Swapping side chains on a minibinder for a Colletotrichum DUF6593 protein

The starting design is a 65-residue helical minibinder that meets its target through helices 1 and 3. The target is a DUF6593 domain-containing protein from Colletotrichum, possibly just one domain of it. All structures and outcomes here come from predictions, and no affinity has been measured.

Target sequence: MPCEVLRVVERLGGAQTTVDRVDLATGHAIPFYVLHGNKDNRTVSVVRADPRAQASGEALGTAKYHSISSKIDVVLRGVPFKMKTNTLGSAHSFEHHGRTYSWSVSNLSLTMSALYFKDAGGNLLARWKKHPDGMMSGSAPTFEVFVPPQSIDMDMVIVTGLAAIEYWTEYKKHSYEALADVFGASMGAEG

Starting binder: SEERDRQIRKAFARFLGANPGIRDFDEAYRRFAAEHPQFTPAELEGQRPNLRFIKQDFHIMLAAQ

Predicted starting complex, target first:
Amino acid sequence: MPCEVLRVVERLGGAQTTVDRVDLATGHAIPFYVLHGNKDNRTVSVVRADPRAQASGEALGTAKYHSISSKIDVVLRGVPFKMKTNTLGSAHSFEHHGRTYSWSVSNLSLTMSALYFKDAGGNLLARWKKHPDGMMSGSAPTFEVFVPPQSIDMDMVIVTGLAAIEYWTEYKKHSYEALADVFGASMGAEG
Amino acid sequence: SEERDRQIRKAFARFLGANPGIRDFDEAYRRFAAEHPQFTPAELEGQRPNLRFIKQDFHIMLAAQ
Repeated sequence: MPCEVLRVVERLGGAQTTVDRVDLATGHAIPFYVLHGNKDNRTVSVVRADPRAQASGEALGTAKYHSISSKIDVVLRGVPFKMKTNTLGSAHSFEHHGRTYSWSVSNLSLTMSALYFKDAGGNLLARWKKHPDGMMSGSAPTFEVFVPPQSIDMDMVIVTGLAAIEYWTEYKKHSYEALADVFGASMGAEG
Repeated sequence: SEERDRQIRKAFARFLGANPGIRDFDEAYRRFAAEHPQFTPAELEGQRPNLRFIKQDFHIMLAAQ
């Protein structure tokens, strides 16, 4: 059972995306982080949902992507670091306060998409699921944290998790775009 | 550039369509590079993670045919 559950929820017709923390005792969720929606898919900003933080405009964390690199430049509470892919392109690793963490993809199931957050020892600390109750349920994508929130930097988990999600979303978009010409065209043209 | 990167990805997808039997990604990447000297090694290396996902998805889509 997770210690924390957070839902990624689109609001205001998609103009705002929040990460809502679920009260496990009641099932009610309240906004905990706000994502700034912008049309530049190379940068994402995360702000605390608290009204003072939103009014100040100061981002809790940012992630910047590069068109020719598999690295993601992250700034978390003013401290920069990089998320770097492994040789297989299946995981992004980074160091934070002297510890190494990774976000990795699951096997490529068309019915489920998940990212797994682990420490250097391979211990599962968190998981993101695109369809937590199945594809047909319509439930929001969800972060599950499997350690007490006092024992892990939750801001780190969410900011790096959102960065990994955006990176993976771009790879899937690029993959389908490239393959559409092969499979969307008549099989007689090339296949 | 974005357009150049898109061209590399599309060319690789077509290469896979013409060579559907290549099982190993590293072999496919090496052959693709050799057959497409218009793309520099640096350009191809920058797209390598994208190309790996394209090959995975290619075989999923091919099996669904």

Binder helix 1 makes mostly polar contacts. Its R6 and R9 form salt bridges with target E177, R9 also hydrogen-bonds to target H174, and K10 pairs with target D181. Binder A13 lies against target A178 and L179.

Along helix 3, binder P49, N50 and F53 gather around target Y171, while I54, F58, M61 and L62 cover a largely hydrophobic surface running from target A178 to F183. Between them, binder D57 forms a salt bridge with target K172 and a hydrogen bond with S175. Binder R52 and I60 reach the target's loop residues L88 and L108, respectively. Each trial is compared with the working design, meaning the best one so far, and swaps always refer to the binder.

1. G46R leaves the predicted interface about as good as before. The glycine, in helix 3, only grazes target I68, and the arginine finds no lasting partner. A long, charged side chain seems to be tolerated at this edge without adding anything, and the starting design remains the working design.

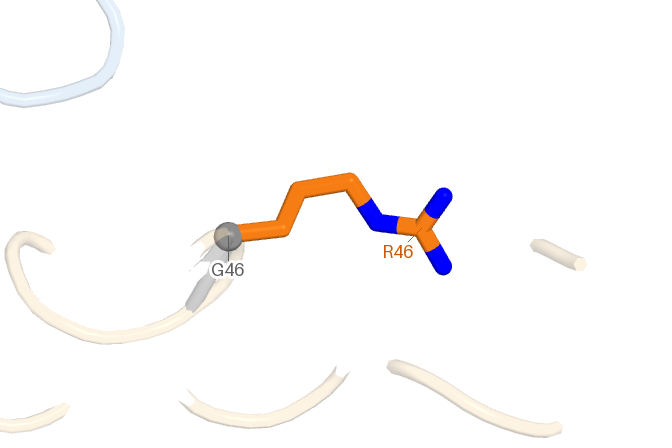
G46R, with the old binder laid onto the new pose and no target residue near enough to draw; close-ups show old side chains in gray, new ones in orange and target residues in blue. Only one of the repeated predictions is pictured each time, with dashes for its possible hydrogen bonds; the description keeps to bonds found in a majority of the models.

2. R6Y/G46F/R52M makes no real difference to the calculation. Tyrosine at position 6 cannot keep arginine's salt bridge to target E177, and binder R9 loses its bridge to that glutamate too. Meanwhile F46 rests against target S69, and M52 takes over the arginine's contact with target L88. Either the gains and losses cancel or none matters much, and the swaps are not kept.

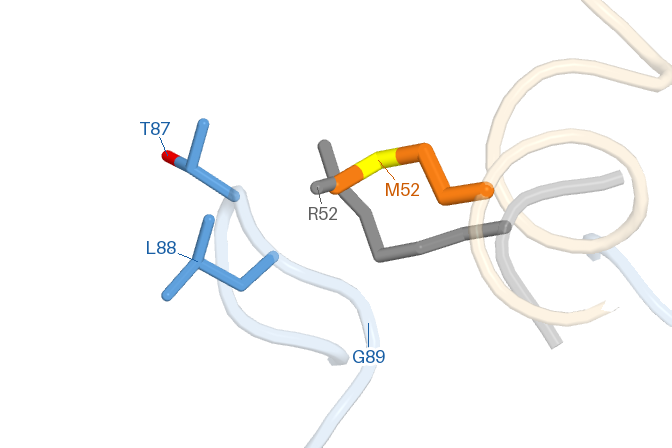
R52M, with target T87, L88 and G89.

3. M61K is computed to be roughly neutral. The methionine lies against target Y176, L179 and F183. The lysine keeps F183, trades the others for L110 and M187, and hydrogen-bonds to target S186. Lysine's long carbon chain can stand in for a hydrophobic residue while its tip finds a polar partner, which may explain the even result. The working design keeps M61.

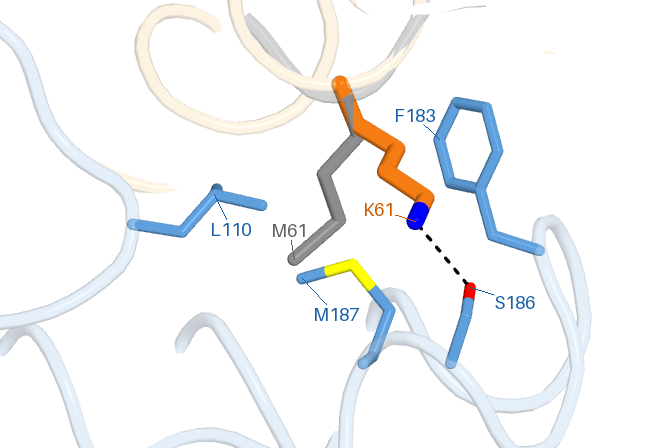
M61K, with the old binder laid onto the new pose, and target L110, F183, S186 and M187.

4. With A13K, the modelled interface deteriorates sharply. Alanine's methyl group fits against target A178 and L179, whereas the lysine variant cannot be placed on the target with any confidence, so it has no contacts worth reading. The likely problem is a long, charged side chain in a tight, nonpolar spot where helix 1 approaches the target. The swap is dropped.

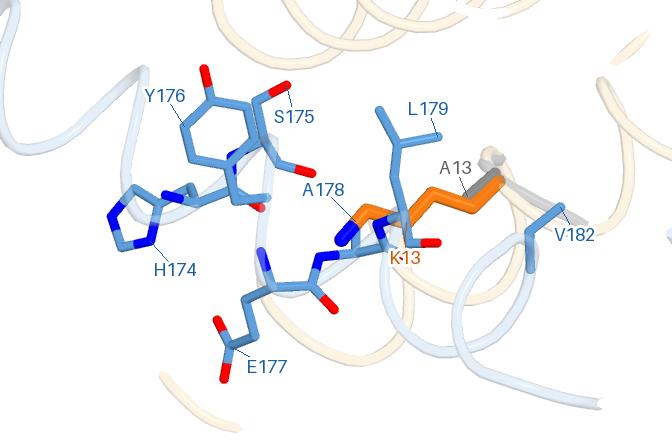
A13K, with the variant laid onto the earlier design's pose, and target H174, S175, Y176, E177, A178, L179 and V182.

5. The predicted effect of R9L/K10M is close to nil. These helix 1 swaps remove the salt bridges from positions 9 and 10 to target E177 and D181, along with the hydrogen bond to H174. Instead, L9 leans on target H174 and M10 on A178. The binder shifts, bringing its E2 to target R42, D5 to S67 and N50 into a hydrogen bond with Y167, while R6, A13 and I54 lose some packing. Those bridges appear replaceable in this design, but the working design stays as it is.

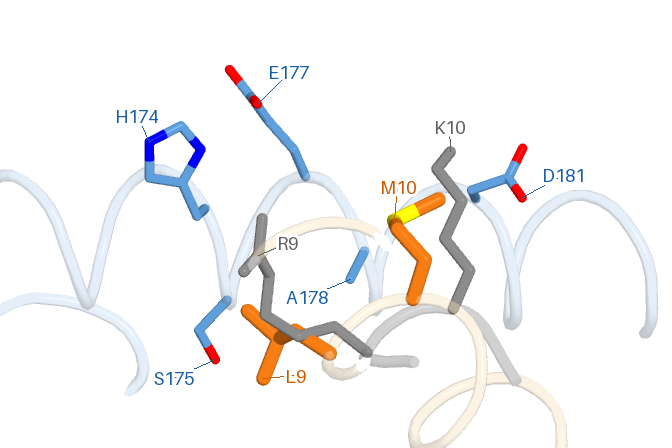
R9L/K10M, with target H174, S175, E177, A178 and D181.

6. R9A/N50F/D57L/M61L is favored by the calculation. Where N50 touches only target Y171, the phenylalanine spreads across I68, Y171, H174 and S175. L57 gives up the aspartate's salt bridge and hydrogen bond to sit among target L110, S175, Y176 and L179. L61 meets target F183 and M187, while A9 drops the arginine's interactions and merely brushes A178. The pose shifts, and binder P49 reaches target G89. Burying more nonpolar surface under helix 3 is a plausible explanation, particularly as a buried aspartate is costly to strip of water, but no swap can be credited alone. All four enter the working design.

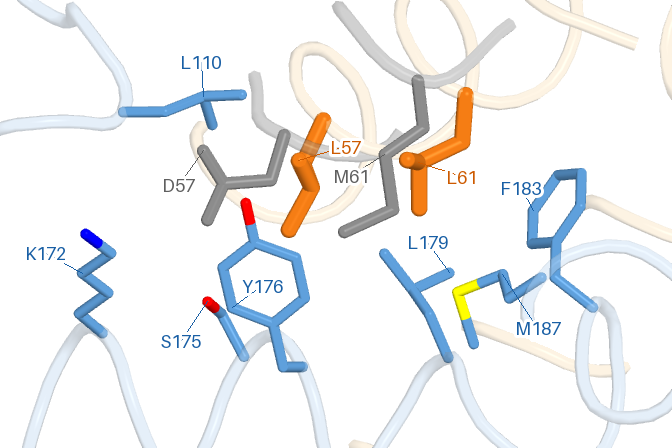
D57L/M61L, with target L110, K172, S175, Y176, L179, F183 and M187.

7. G46R is tried on this new background, and the modelled interface improves. The contacts do not explain why: glycine skims target S69, and arginine again has no stable partner. Arginine suits a helix better than glycine does, so it might steady helix 3, but the same swap was neutral in trial 1, so any benefit depends on the rest of the design. R46 is carried forward.

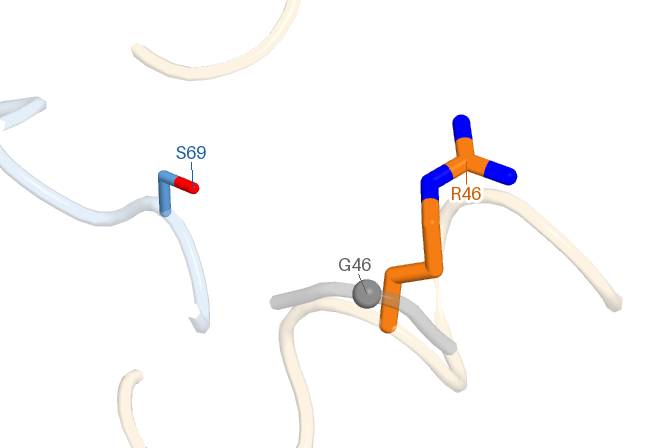
G46R, with target S69.

8. R6Q/A9E/Q65M is computed to be strongly unfavorable. Binder R6, which now lies against target H174, becomes a glutamine that hardly reaches it. E9 makes only glancing contact with target H174 and A178, M65 keeps the glutamine's contact with F183, and the backbone of binder F50 gains a hydrogen bond to target Y171. These modest changes do not account for so large a drop. One possibility is electrostatic, since helix 1 loses a positive charge and gains a negative one near the target's acidic E177 and D181. The set is discarded.

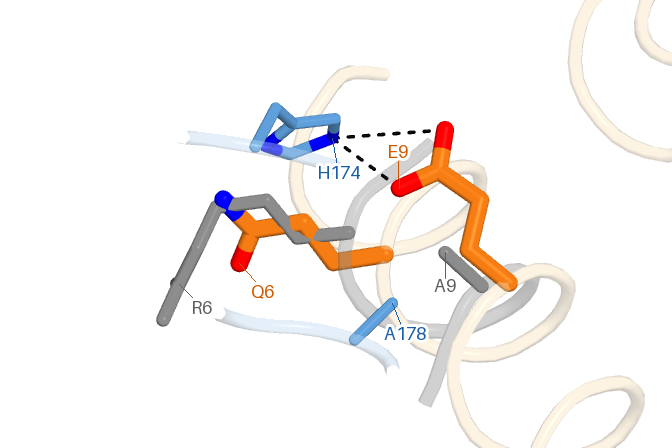
R6Q/A9E, with target H174 and A178.

9. F50M makes the binder less likely to bind, by the model. Methionine holds on to target Y171 but loses the ring's contacts with I68, H174 and S175, and binder P49 comes away from target G89. Because this is a single swap, it shows that hydrophobicity alone is not enough at position 50. A broad, rigid ring probably fills the site better than a thin, flexible chain, and F50 stays.

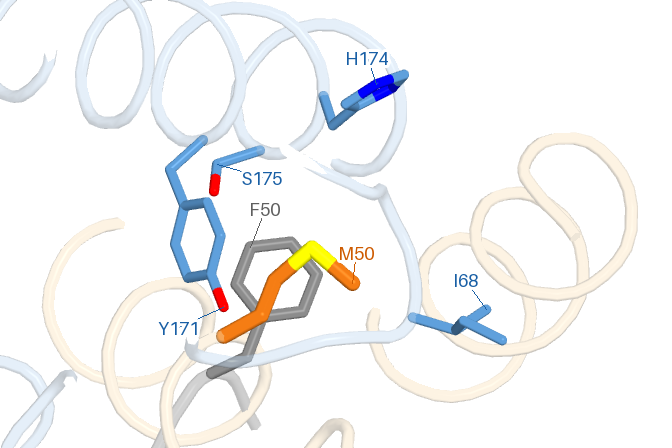
F50M, with target I68, Y171, H174 and S175.

10. The calculation heavily disfavors R6W/K10Q/A13N/G17D. In the working design these helix 1 positions follow the target from H174 to V182, with A13 against L179 and G17 just reaching V182. The variant has no reliable placement. It enlarges position 13, as trial 4 did, but also removes positive charges and adds an aspartate facing a nonpolar valine. Any of these could contribute, and none is kept.

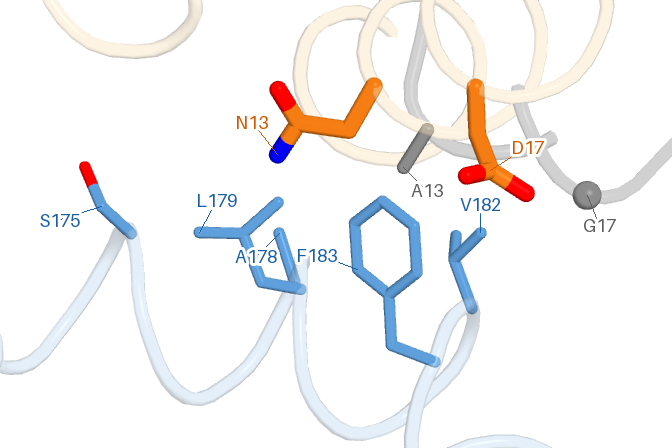
A13N/G17D, with target S175, A178, L179, V182 and F183.

11. For F50M/L57Q, the predicted effect is negative. M50 reaches target I68 and Y171 this time, with a backbone hydrogen bond to the latter, but still misses H174 and S175. Q57 hydrogen-bonds to target Y176 and gives up the leucine's contacts with L110, S175 and L179. Elsewhere, binder L61 gains target L179 and binder F58 loses V182. The new hydrogen bonds do not rescue the design, although F50M is already unfavorable alone, so the glutamine's own effect is unclear. F50 and L57 remain.

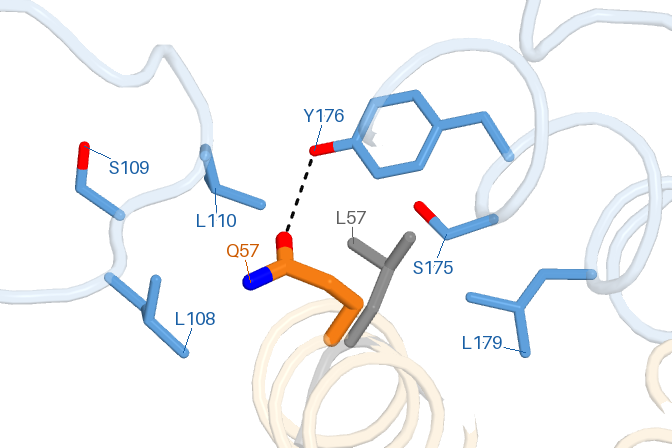
L57Q, with target L108, S109, L110, S175, Y176 and L179.

12. P49N/I54V/I60A is computed to be favorable. The proline rests against target L88 and G89, while the asparagine hydrogen-bonds to the backbone of target T87 and uses its own backbone to bond to Y171. An amide suits a loop that offers exposed backbone groups, which could be the source of the gain. The smaller V54 keeps isoleucine's contacts with target S175 and L179, and A60 largely lets go of L110. The swaps are not tested separately, and all three join the working design.

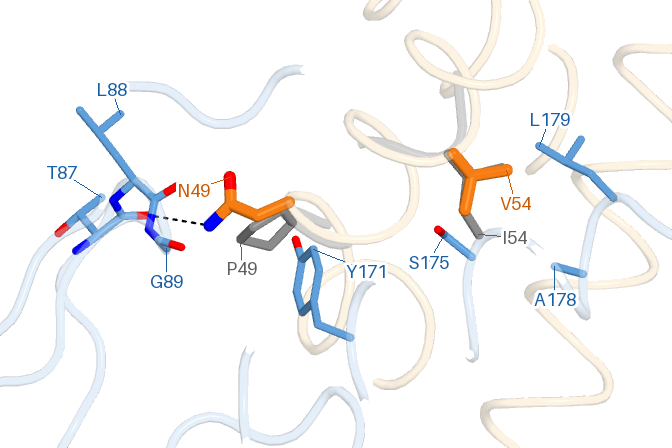
P49N/I54V, with target T87, L88, G89, Y171, S175, A178 and L179.

13. A9V/R14Y/L61P leaves the binder far less likely to bind, by the model. Beforehand, A9 and R14 only skim target A178 and V182, and L61 sits against F183 and M187. Afterwards, the prediction settles on no trustworthy arrangement. Proline is the natural suspect, because it lacks the backbone NH that a helix needs and could distort helix 3 at the hydrophobic patch. The helix 1 swaps may share the blame, and the working design is unchanged.

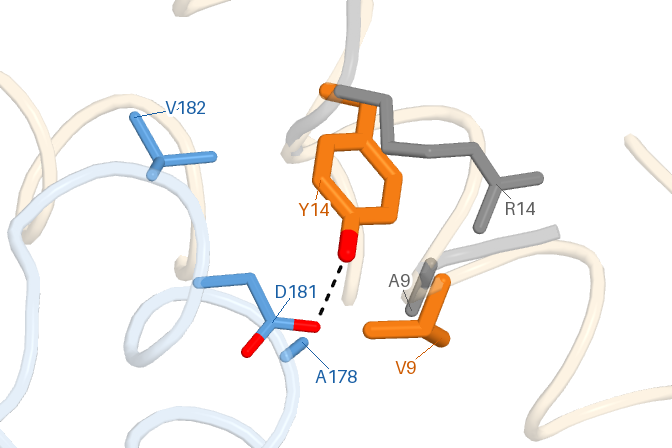
R14Y/A9V, with target A178, D181 and V182.

14. The modelled interface deteriorates with N49P/F50I/K55H/Q56R. Restoring proline removes the hydrogen bond to target T87. I50 contacts target Y171 but not I68, H174 or S175, and binder Q47 also loses I68. Position 55 stays clear of the target with either side chain, while R56 reaches target L110, where the glutamine only grazed L108 and S109. The losses at 49 and 50 are the likelier cause, in line with trials 9 and 12. Nothing is carried forward.

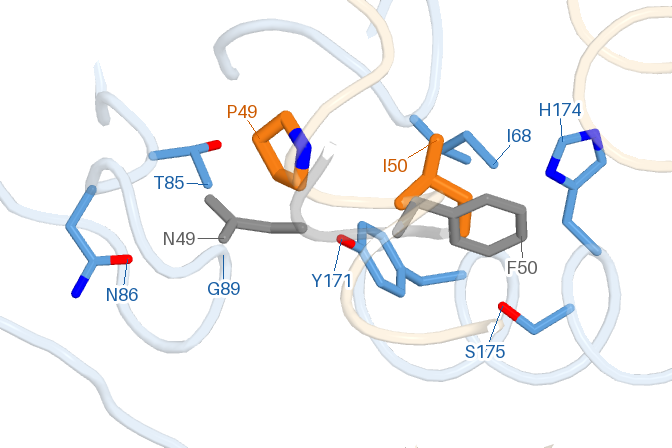
F50I/N49P, with target I68, T85, N86, G89, Y171, H174 and S175.

15. F50L/L61A has a large negative predicted effect. Leucine at 50 keeps target Y171 and H174 but loses I68 and S175. Binder Q47 also leaves I68, and N49 loses its bond to target T87, although F53 gains target W168. A61 still touches target F183 and M187, presumably covering much less of them than leucine does. Shrinking hydrophobic side chains at both ends of the helix 3 contact may explain the size of the drop, and both swaps are set aside.

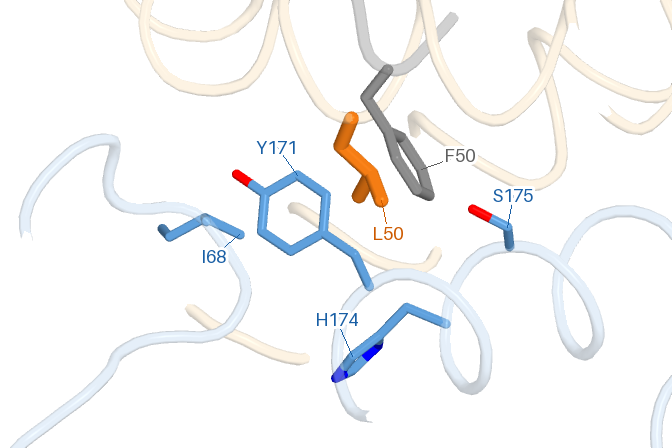
F50L, with target I68, Y171, H174 and S175.

16. For A13G/Q56R, the predicted effect is positive. R56 hydrogen-bonds to the backbone of target N107 and L108 and lies along L108 and L110, a loop that the glutamine scarcely reached. Arginine suits such a site, with a long stem for the leucines and a tip that donates to backbone carbonyls. G13 trades alanine's packing against target L179 for light contact with A178, L179 and V182, perhaps letting helix 1 settle closer. Binder K10 and R14 gain salt bridges to target D181 and V54 gains A178, while N49 loses its bond to Y171 and F58 leaves V182. Q56R also appeared in the disfavored set of trial 14, and neither swap is isolated here. Both are kept.

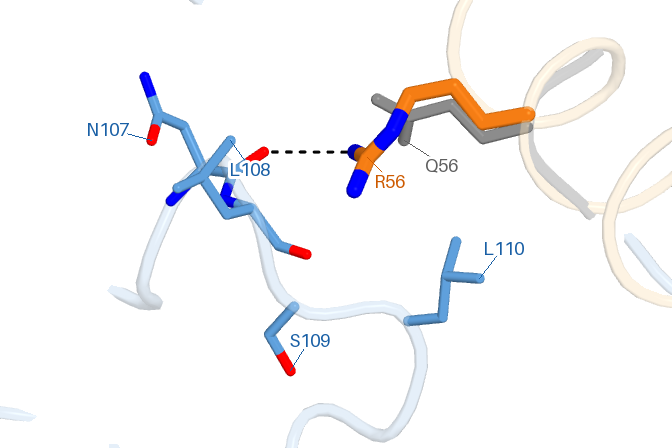
Q56R, with target N107, L108, S109 and L110.

The design from trial 16 is the best overall. Its interface is predicted with confidence and is computed to be far more favorable than the starting one. It carries R9A/A13G/G46R/P49N/N50F/I54V/Q56R/D57L/I60A/M61L.

Final binder: SEERDRQIAKAFGRFLGANPGIRDFDEAYRRFAAEHPQFTPAELERQRNFLRFVKRLFHALLAAQ

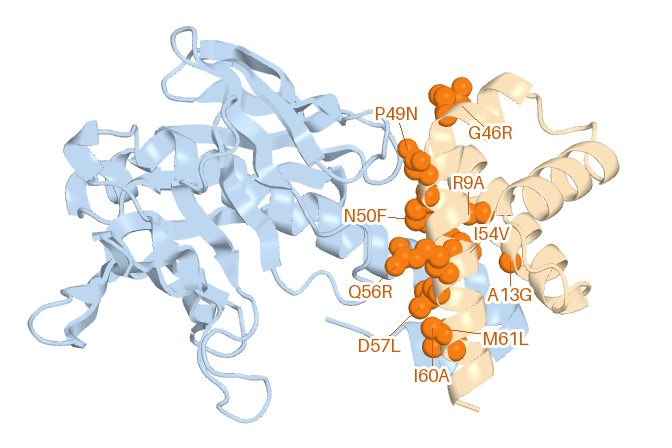
The whole final complex, with the target in pale blue, the binder in pale orange and side chains that differ from the start as orange spheres.

Against this target, the predictions favor a hydrophobic face on helix 3. The best-supported choice is phenylalanine at binder position 50, spanning target I68, Y171, H174 and S175; every variant with methionine, isoleucine or leucine there fares worse. Binder F53, V54, L57, F58, L61 and L62 continue that face over target Y171, S175, Y176, L179, F183 and M187, though F53, F58 and L62 are never varied.

At the edges, the favored designs have side chains that bond to the backbone of target loops: asparagine at 49 for T87 and L88, and arginine at 56 for N107 and L108. Arginine at 46 helps in one background, for reasons the contacts leave open. On helix 1, the final model has glycine at 13, R6 bonded to target H174, K10 and R14 paired with target D181, and E2 paired with target R42.

The clearest thing to avoid is a long, charged residue at binder position 13. With less certainty, since these changes come in combinations, the predictions also argue against added acidic residues on the contact face of helix 1, glutamine in place of L57, and proline or alanine in place of L61.